# Substitutions in an antibody Fv against 15-hydroxyprostaglandin dehydrogenase

The target was 15-hydroxyprostaglandin dehydrogenase [NAD(+)] from Hemiptera, possibly a single domain of it.

Target sequence: MDLKGKVALVTGAAAGIGKAYCEELLKNGAKVSLCDINCQQGEQLVEQLCLKYGRDRALFCQCDVTDYNQFEESFEKTLAAFGNLDIVINNAGIFNDRFWELEVDVNLVS

Starting Fv, with the heavy chain (HC) and light chain (LC) each numbered sequentially: VH: QVQLQQSGAELARPGASVKLSCKASGYTFTDYLMNWVKQRTGQGLEWIGEINPDSGWTYYNEKFKGKATLTADKSSSTAYMQLSSLTSEDSAVYFCTRLPIIPRDGDYAFKYWGQGTLVTVSA VL: QAVVTQESALTTSPGETVTLTCRSSTGALGIGIYVNWVQEKPDHLFTGLIGGTTNRVPGVPARFSGSLIGDKAALTITGAQTEDEAIYFCALIHQLTIVFGGGTKLTVL

Predicted starting complex, target first:
């Protein structure tokens, strides 16, 4: 319930269950980095979420989660924008074996 | 009636720091992100960064990370920008301007600007 | 990263229609990119004209309008007036990133 001060990154975030995760996280006070390969849907969703929750609560990262460099870049953008990363929801359903190379203190959910 | 009143001109030596202020009135201070902009002689504007004065959240132009530090005091409706390790490249006029936290139709604009604060860095 | 380019100077006459443009080095101004237009008059007098690419700020004269033309943003002044002589900046807002253009000096003769 109380996610104030928490920052989440959600993969597969532009539609479906990933979108629902982002909306619920924001409703409970979190800041959210929305990661999806679909740039058009992702940008549209972040725009809608910012209209509701504020410009400083959501960020879109175009990311193919099978590309480790893009995944790492998404983490870096999230840290740069929000200062921390507490929760990762891997909704895209693909677990990258190189995920453990990222130096972040996160709770992985899938 | 929205006003952004900036502090007076600063004269500083290389290596020093200065802290500029921007006092807001005529609106709800915590509904807007306060932005800072640099204008050097010969025109051209550079965005420095923004602050959410309610939470203290900041986001900086990469060029100004380590140079500028933004803070706000919501009890006095005042935003601050500290410039550190000054060089002649920091000599400019600095402006505050607001942008809404919640984007709205005609209100999603840099409508109101402070009058500017001249910073001069000389040996 | 992104470089925002504007005409350096334009000259018009009272009553004429003039269009100022704003272009990003990263290409078309698409989804998620919002354009602001700001006017600077002498002694650093800045006022916002257009936000959200097309939305006139309340109190701004109706002769000012914002639009997209091809891959550029445009500020059109329909029936320019002598008091419109100023420097005009565009700013591109993409999520948290804001980049200003170099400004266009508009002369009204």

All structures and binding effects described here were computed, not measured.

1. Relative to the starting design, LC G32D made the Fv a poorer predicted binder. The glycine, in CDR-L1, had only grazed target E43. The aspartate pressed against that glutamate and brought negative charges together, so repulsion was a likely cause, perhaps along with the cost of fitting a side chain where there had been none. The starting Fv remained the working design.

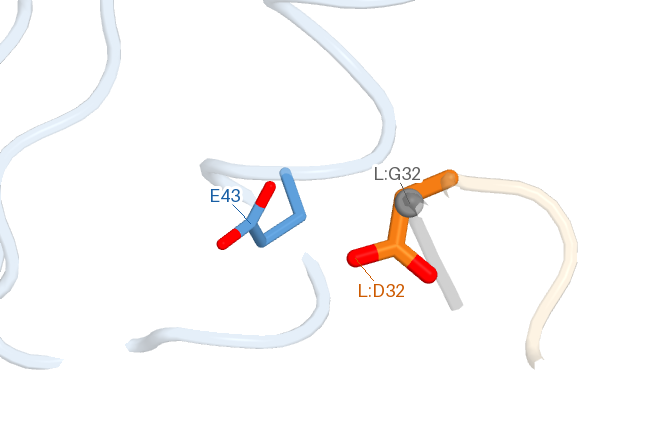
LC G32D beside target E43, with the old side chain in gray, the new one in orange and the target in blue. In every panel, a dashed line is a polar contact in that particular model; the discussion ignores those that don't recur across predictions.

2. The candidate carrying HC Y108F + LC Y34L was predicted to outperform the working design. In CDR-H3, HC Y108 had hydrogen-bonded to target R55; phenylalanine gave up that bond but stayed against R55 and also reached target L51. In CDR-L1, leucine likewise lost the tyrosine's hydrogen bond to target E47 while still resting on it. Nearby, LC L96 gained a backbone hydrogen bond to target R55, and LC I98 came into contact with the same arginine. A closer fit around R55 may have outweighed the lost bonds, though neither substitution could be credited alone. Both were carried forward.

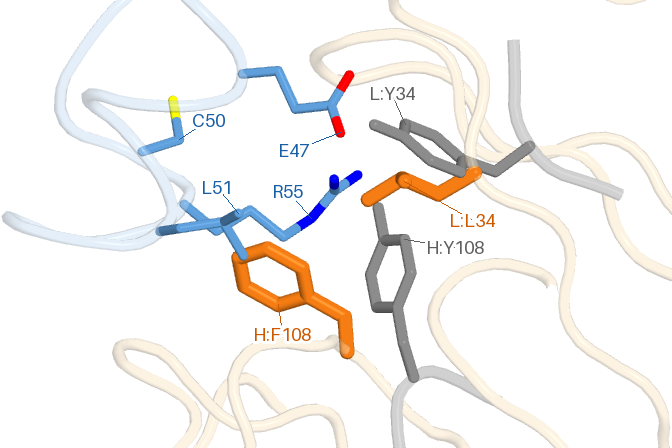
HC Y108F + LC Y34L with target E47, C50, L51 and R55.

3. With HC L33Y, the complex was predicted to form more readily. The CDR-H1 leucine had simply leaned on target R55. Tyrosine lay against both R55 and D56 of the target, hydrogen-bonding to their backbones and to the D56 side chain. CDR-L3 also engaged further, with LC I93 and LC L96 meeting target R55 and LC Q95 meeting target V46. In exchange, HC I101 lost its contact with target G54 and its backbone bond to R55, and HC F108 left that arginine. A ring tipped with a hydroxyl seemed well suited to this polar loop, since it could pack and hydrogen-bond at once. The substitution joined the working design.

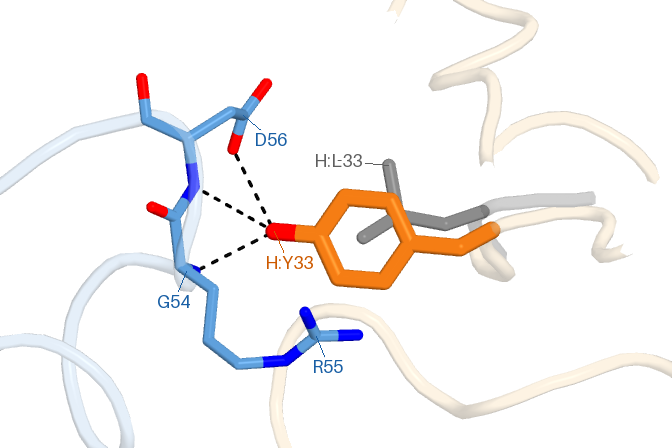
HC L33Y with target G54, R55 and D56.

4. For HC I101R, binding was expected to stay level with the working design. This CDR-H3 isoleucine now only skirted target C50, Y53 and G54, and arginine was similarly peripheral, just brushing C50 and G54. LC L34 also slipped off target E47. The new charge found no salt-bridge partner, which may be why it added nothing, and it was not kept.

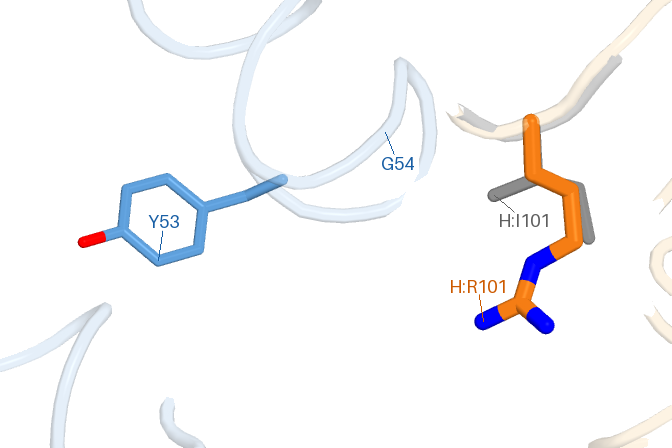
HC I101R with target Y53 and G54.

5. Compared with the working design, HC S55K + LC G32F gave a poorer predicted binder. The CDR-H2 serine had sat at the fringe of target D56, whereas lysine put a positive charge near target K4. In the working design, the LC G32 backbone hydrogen-bonded to target E47; phenylalanine traded that bond for packing against target Q40, E43 and Q44. HC W57 gained contacts with target K31 and R57 but lost its bond to the target A81 backbone, and LC L34 and LC H94 lost packing on the target helix. Either the repulsion or the lost interactions could have been responsible, and the pair was dropped.

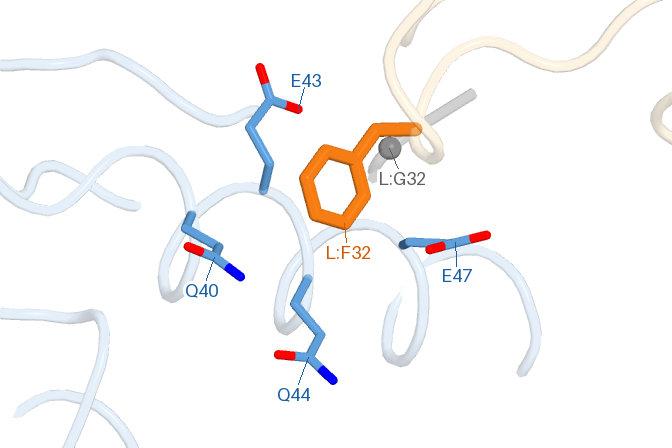
LC G32F with target Q40, E43, Q44 and E47.

6. The LC I31H candidate roughly matched the working design in predicted binding. The CDR-L1 isoleucine had rested on target Q40 and E43, while histidine made only glancing contact with them. That this cost so little suggested the packing here contributed modestly at most. Isoleucine stayed.

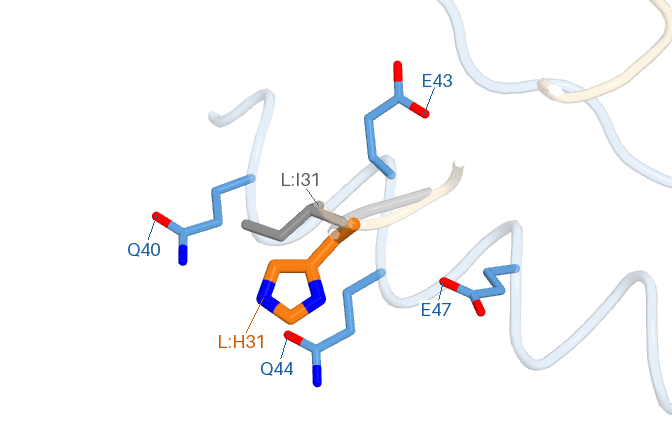
LC I31H with target Q40, E43, Q44 and E47.

7. With HC S55Q + LC G32D, the modelled complex formed less readily. Glutamine exchanged the serine's marginal contact with target D56 for an equally faint one with target K4. The aspartate again sat near the like charge of target E43, and the glycine's backbone bond to target E47 disappeared. HC W57 shifted its contacts as in candidate 5, while HC I102 came away from target Y53 and LC L34 from target E47. Having already been unfavorable alone, LC G32D was the likelier cause, although a share for HC S55Q could not be excluded. Neither was retained.

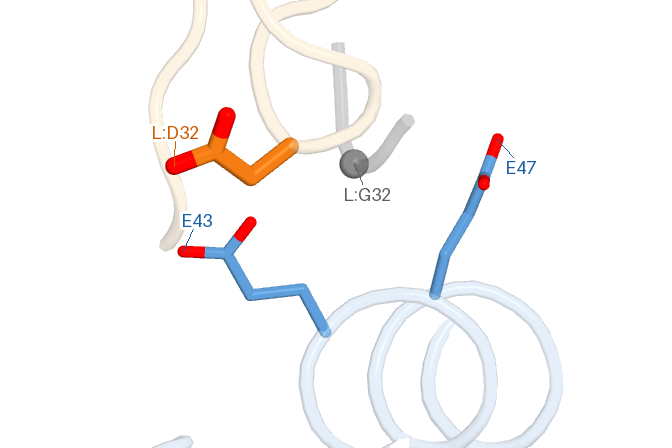
LC G32D with target E43 and E47.

8. Binding of the HC P103S variant was expected to be about that of the working design. Serine preserved the CDR-H3 proline's contact with target L51 and added a backbone-to-backbone hydrogen bond to it. HC I102 moved from target Y53 to K52, and HC F108 regained target R55. Any benefit may have been offset by losing the rigidity of proline, which remained in the working design.

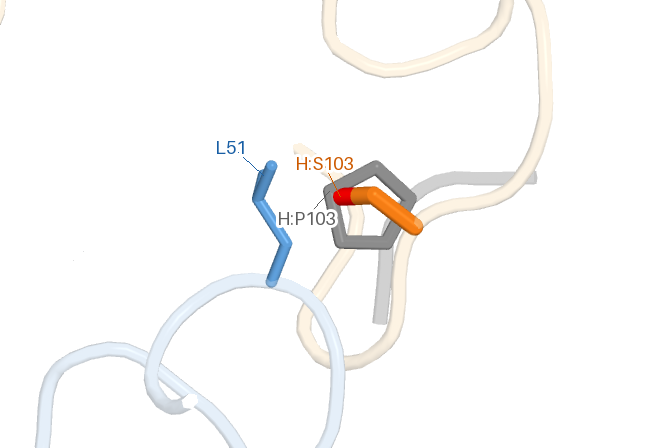
HC P103S with target L51.

9. Relative to the working design, HC N52I + LC L34N weakened predicted binding. HC N52, in CDR-H2, had both touched and hydrogen-bonded to target D56, and isoleucine could offer only the packing. HC Y33 lost its hold on D56 as well. On the other chain, asparagine made no stable target contact where leucine had lain against target E47. Disruption of the polar network around D56 was a plausible explanation, but the two effects were not separated. The candidate was set aside.

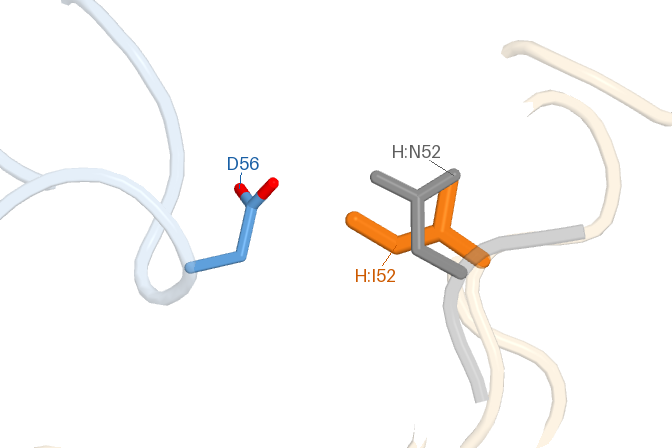
HC N52I with target D56.

10. HC N52Y was predicted to underperform the working design. Like isoleucine, tyrosine lay against target D56 without reproducing the asparagine's hydrogen bond. With no second substitution involved, this was cleaner evidence that the position called for a compact polar group placed to bond with the aspartate. Asparagine was retained.

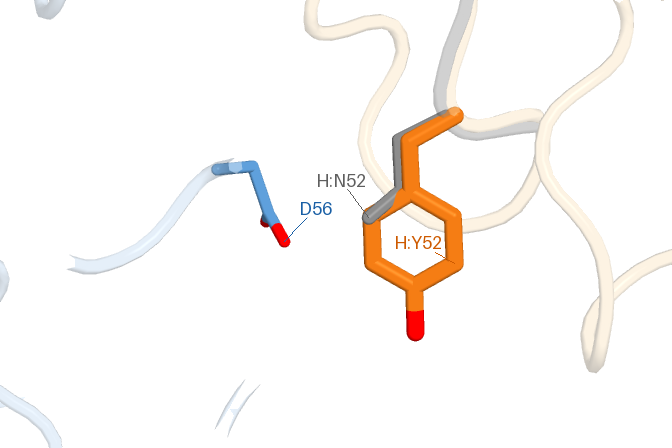
HC N52Y with target D56.

11. Upon HC Y33D, the complex was predicted to form far less readily. Aspartate made a salt bridge with target R55 but surrendered the tyrosine's packing and hydrogen bonds across R55 and D56. LC L34, LC Q95 and LC L96 also lost packing against target E47, V46 and R55, respectively, although HC F108 picked up target R55 and LC Q95 reached target L59. A complementary charge was apparently no replacement for the ring's reach and shape, perhaps especially as HC E50 already paired with that arginine. Tyrosine stayed.

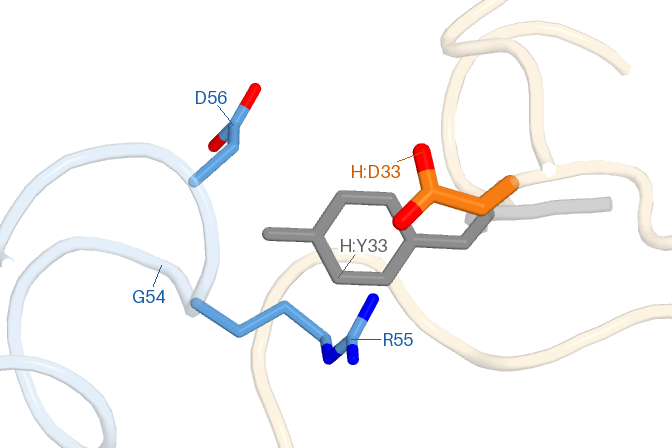
HC Y33D with target G54, R55 and D56.

12. For LC I31V + LC L34Y, binding was expected to remain level with the working design. Valine sat against target E43 and Q44 instead of Q40 and E43, and the restored tyrosine recovered its hydrogen bond to target E47. Unless the two changes offset each other, leucine and tyrosine served about equally at LC position 34. That hinted that HC Y108F had mattered more in candidate 2, though it was never tried alone. The working design was unchanged.

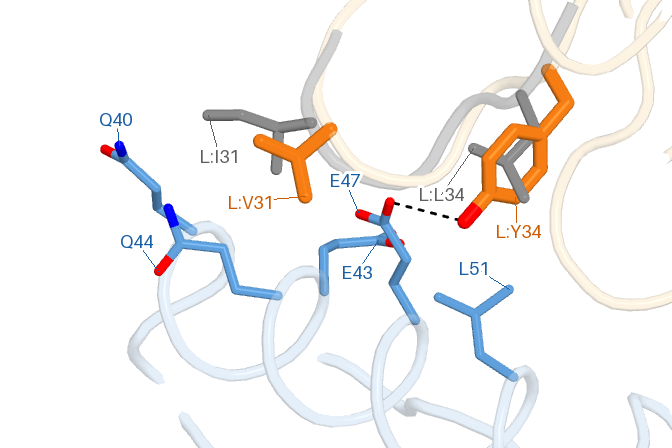
LC I31V + LC L34Y with target Q40, E43, Q44, E47 and L51.

13. HC S55T made the Fv an equivalent predicted binder to the working design. Threonine, like serine, hardly reached target D56, and the only contact gained was between LC I31 and target Q44. This edge position seemed to tolerate either small hydroxyl side chain, and serine was left in place.

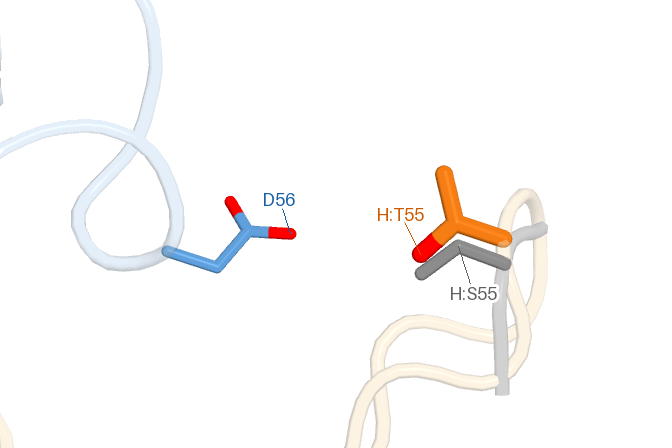
HC S55T with target D56.

14. The HC Y59I + LC I98D candidate fell short of the working design in predicted binding. The CDR-H2 tyrosine had rested on target A81, whereas isoleucine found no lasting contact. In CDR-L3, aspartate turned a marginal approach to target R55 into a salt bridge; HC E50 gained packing against that arginine while LC I93 lost it. The missing A81 contact or the cost of desolvating another carboxylate may have outweighed the new bridge, but the pairing left this unresolved. Neither substitution was kept.

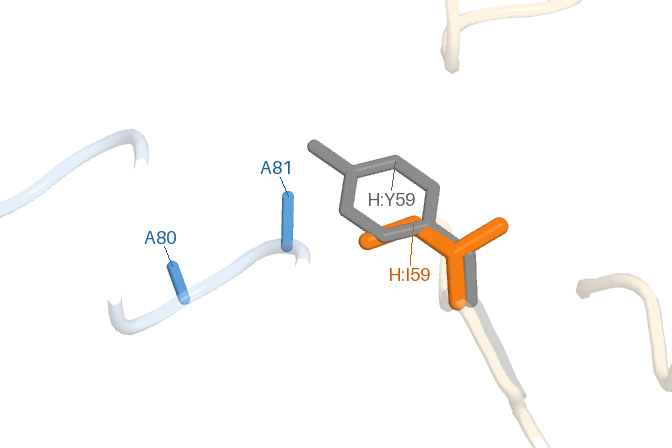
HC Y59I with target A80 and A81.

The best design overall was candidate 3, carrying HC L33Y + HC Y108F + LC Y34L. It was predicted to bind far better than the starting Fv, and its interface was modelled with confidence.

Final sequence: VH: QVQLQQSGAELARPGASVKLSCKASGYTFTDYYMNWVKQRTGQGLEWIGEINPDSGWTYYNEKFKGKATLTADKSSSTAYMQLSSLTSEDSAVYFCTRLPIIPRDGDFAFKYWGQGTLVTVSA VL: QAVVTQESALTTSPGETVTLTCRSSTGALGIGILVNWVQEKPDHLFTGLIGGTTNRVPGVPARFSGSLIGDKAALTITGAQTEDEAIYFCALIHQLTIVFGGGTKLTVL

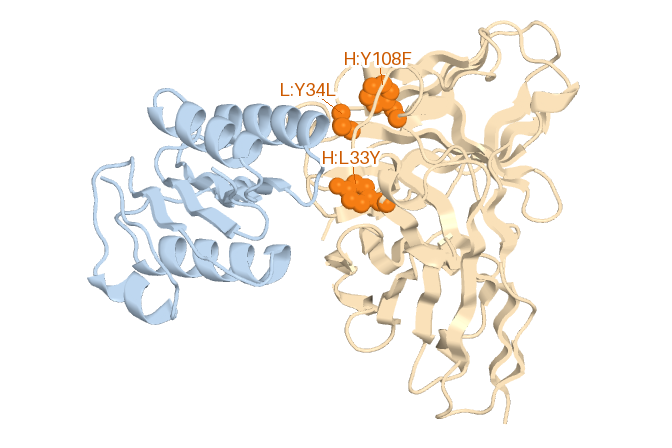
The final complex, with the target in pale blue, the Fv in pale orange and the side chains that differ from the start as orange spheres.

Above all, the predictions favored a binder that gripped the target's R55–D56 loop through both packing and hydrogen bonds. The clearest preferences were tyrosine at HC 33, spanning both residues, and asparagine at HC 52, bonding to D56. HC E50 supplied the countercharge to target R55, with LC I93, LC Q95 and LC L96 gathered around it, while the aromatic HC W57 and HC Y59 reached target A81. None of these supporting positions was varied alone. Phenylalanine at HC 108 was favored as part of a pair, though the final contacts did not explain why.

Along the target's acidic E43–E47 helix face, where LC H94 bonded to E43, the predictions favored glycine at LC 32 and appeared to accept leucine or tyrosine at LC 34. Positions LC 31, HC 101 and HC 103 tolerated the replacements tried, and HC 55 took serine or threonine. The changes to avoid, on this computed evidence, were an acid beside target E43, probably bulk at LC 32, loss of the hydrogen bonds to target D56, and any trade of aromatic contacts for another salt bridge to target R55.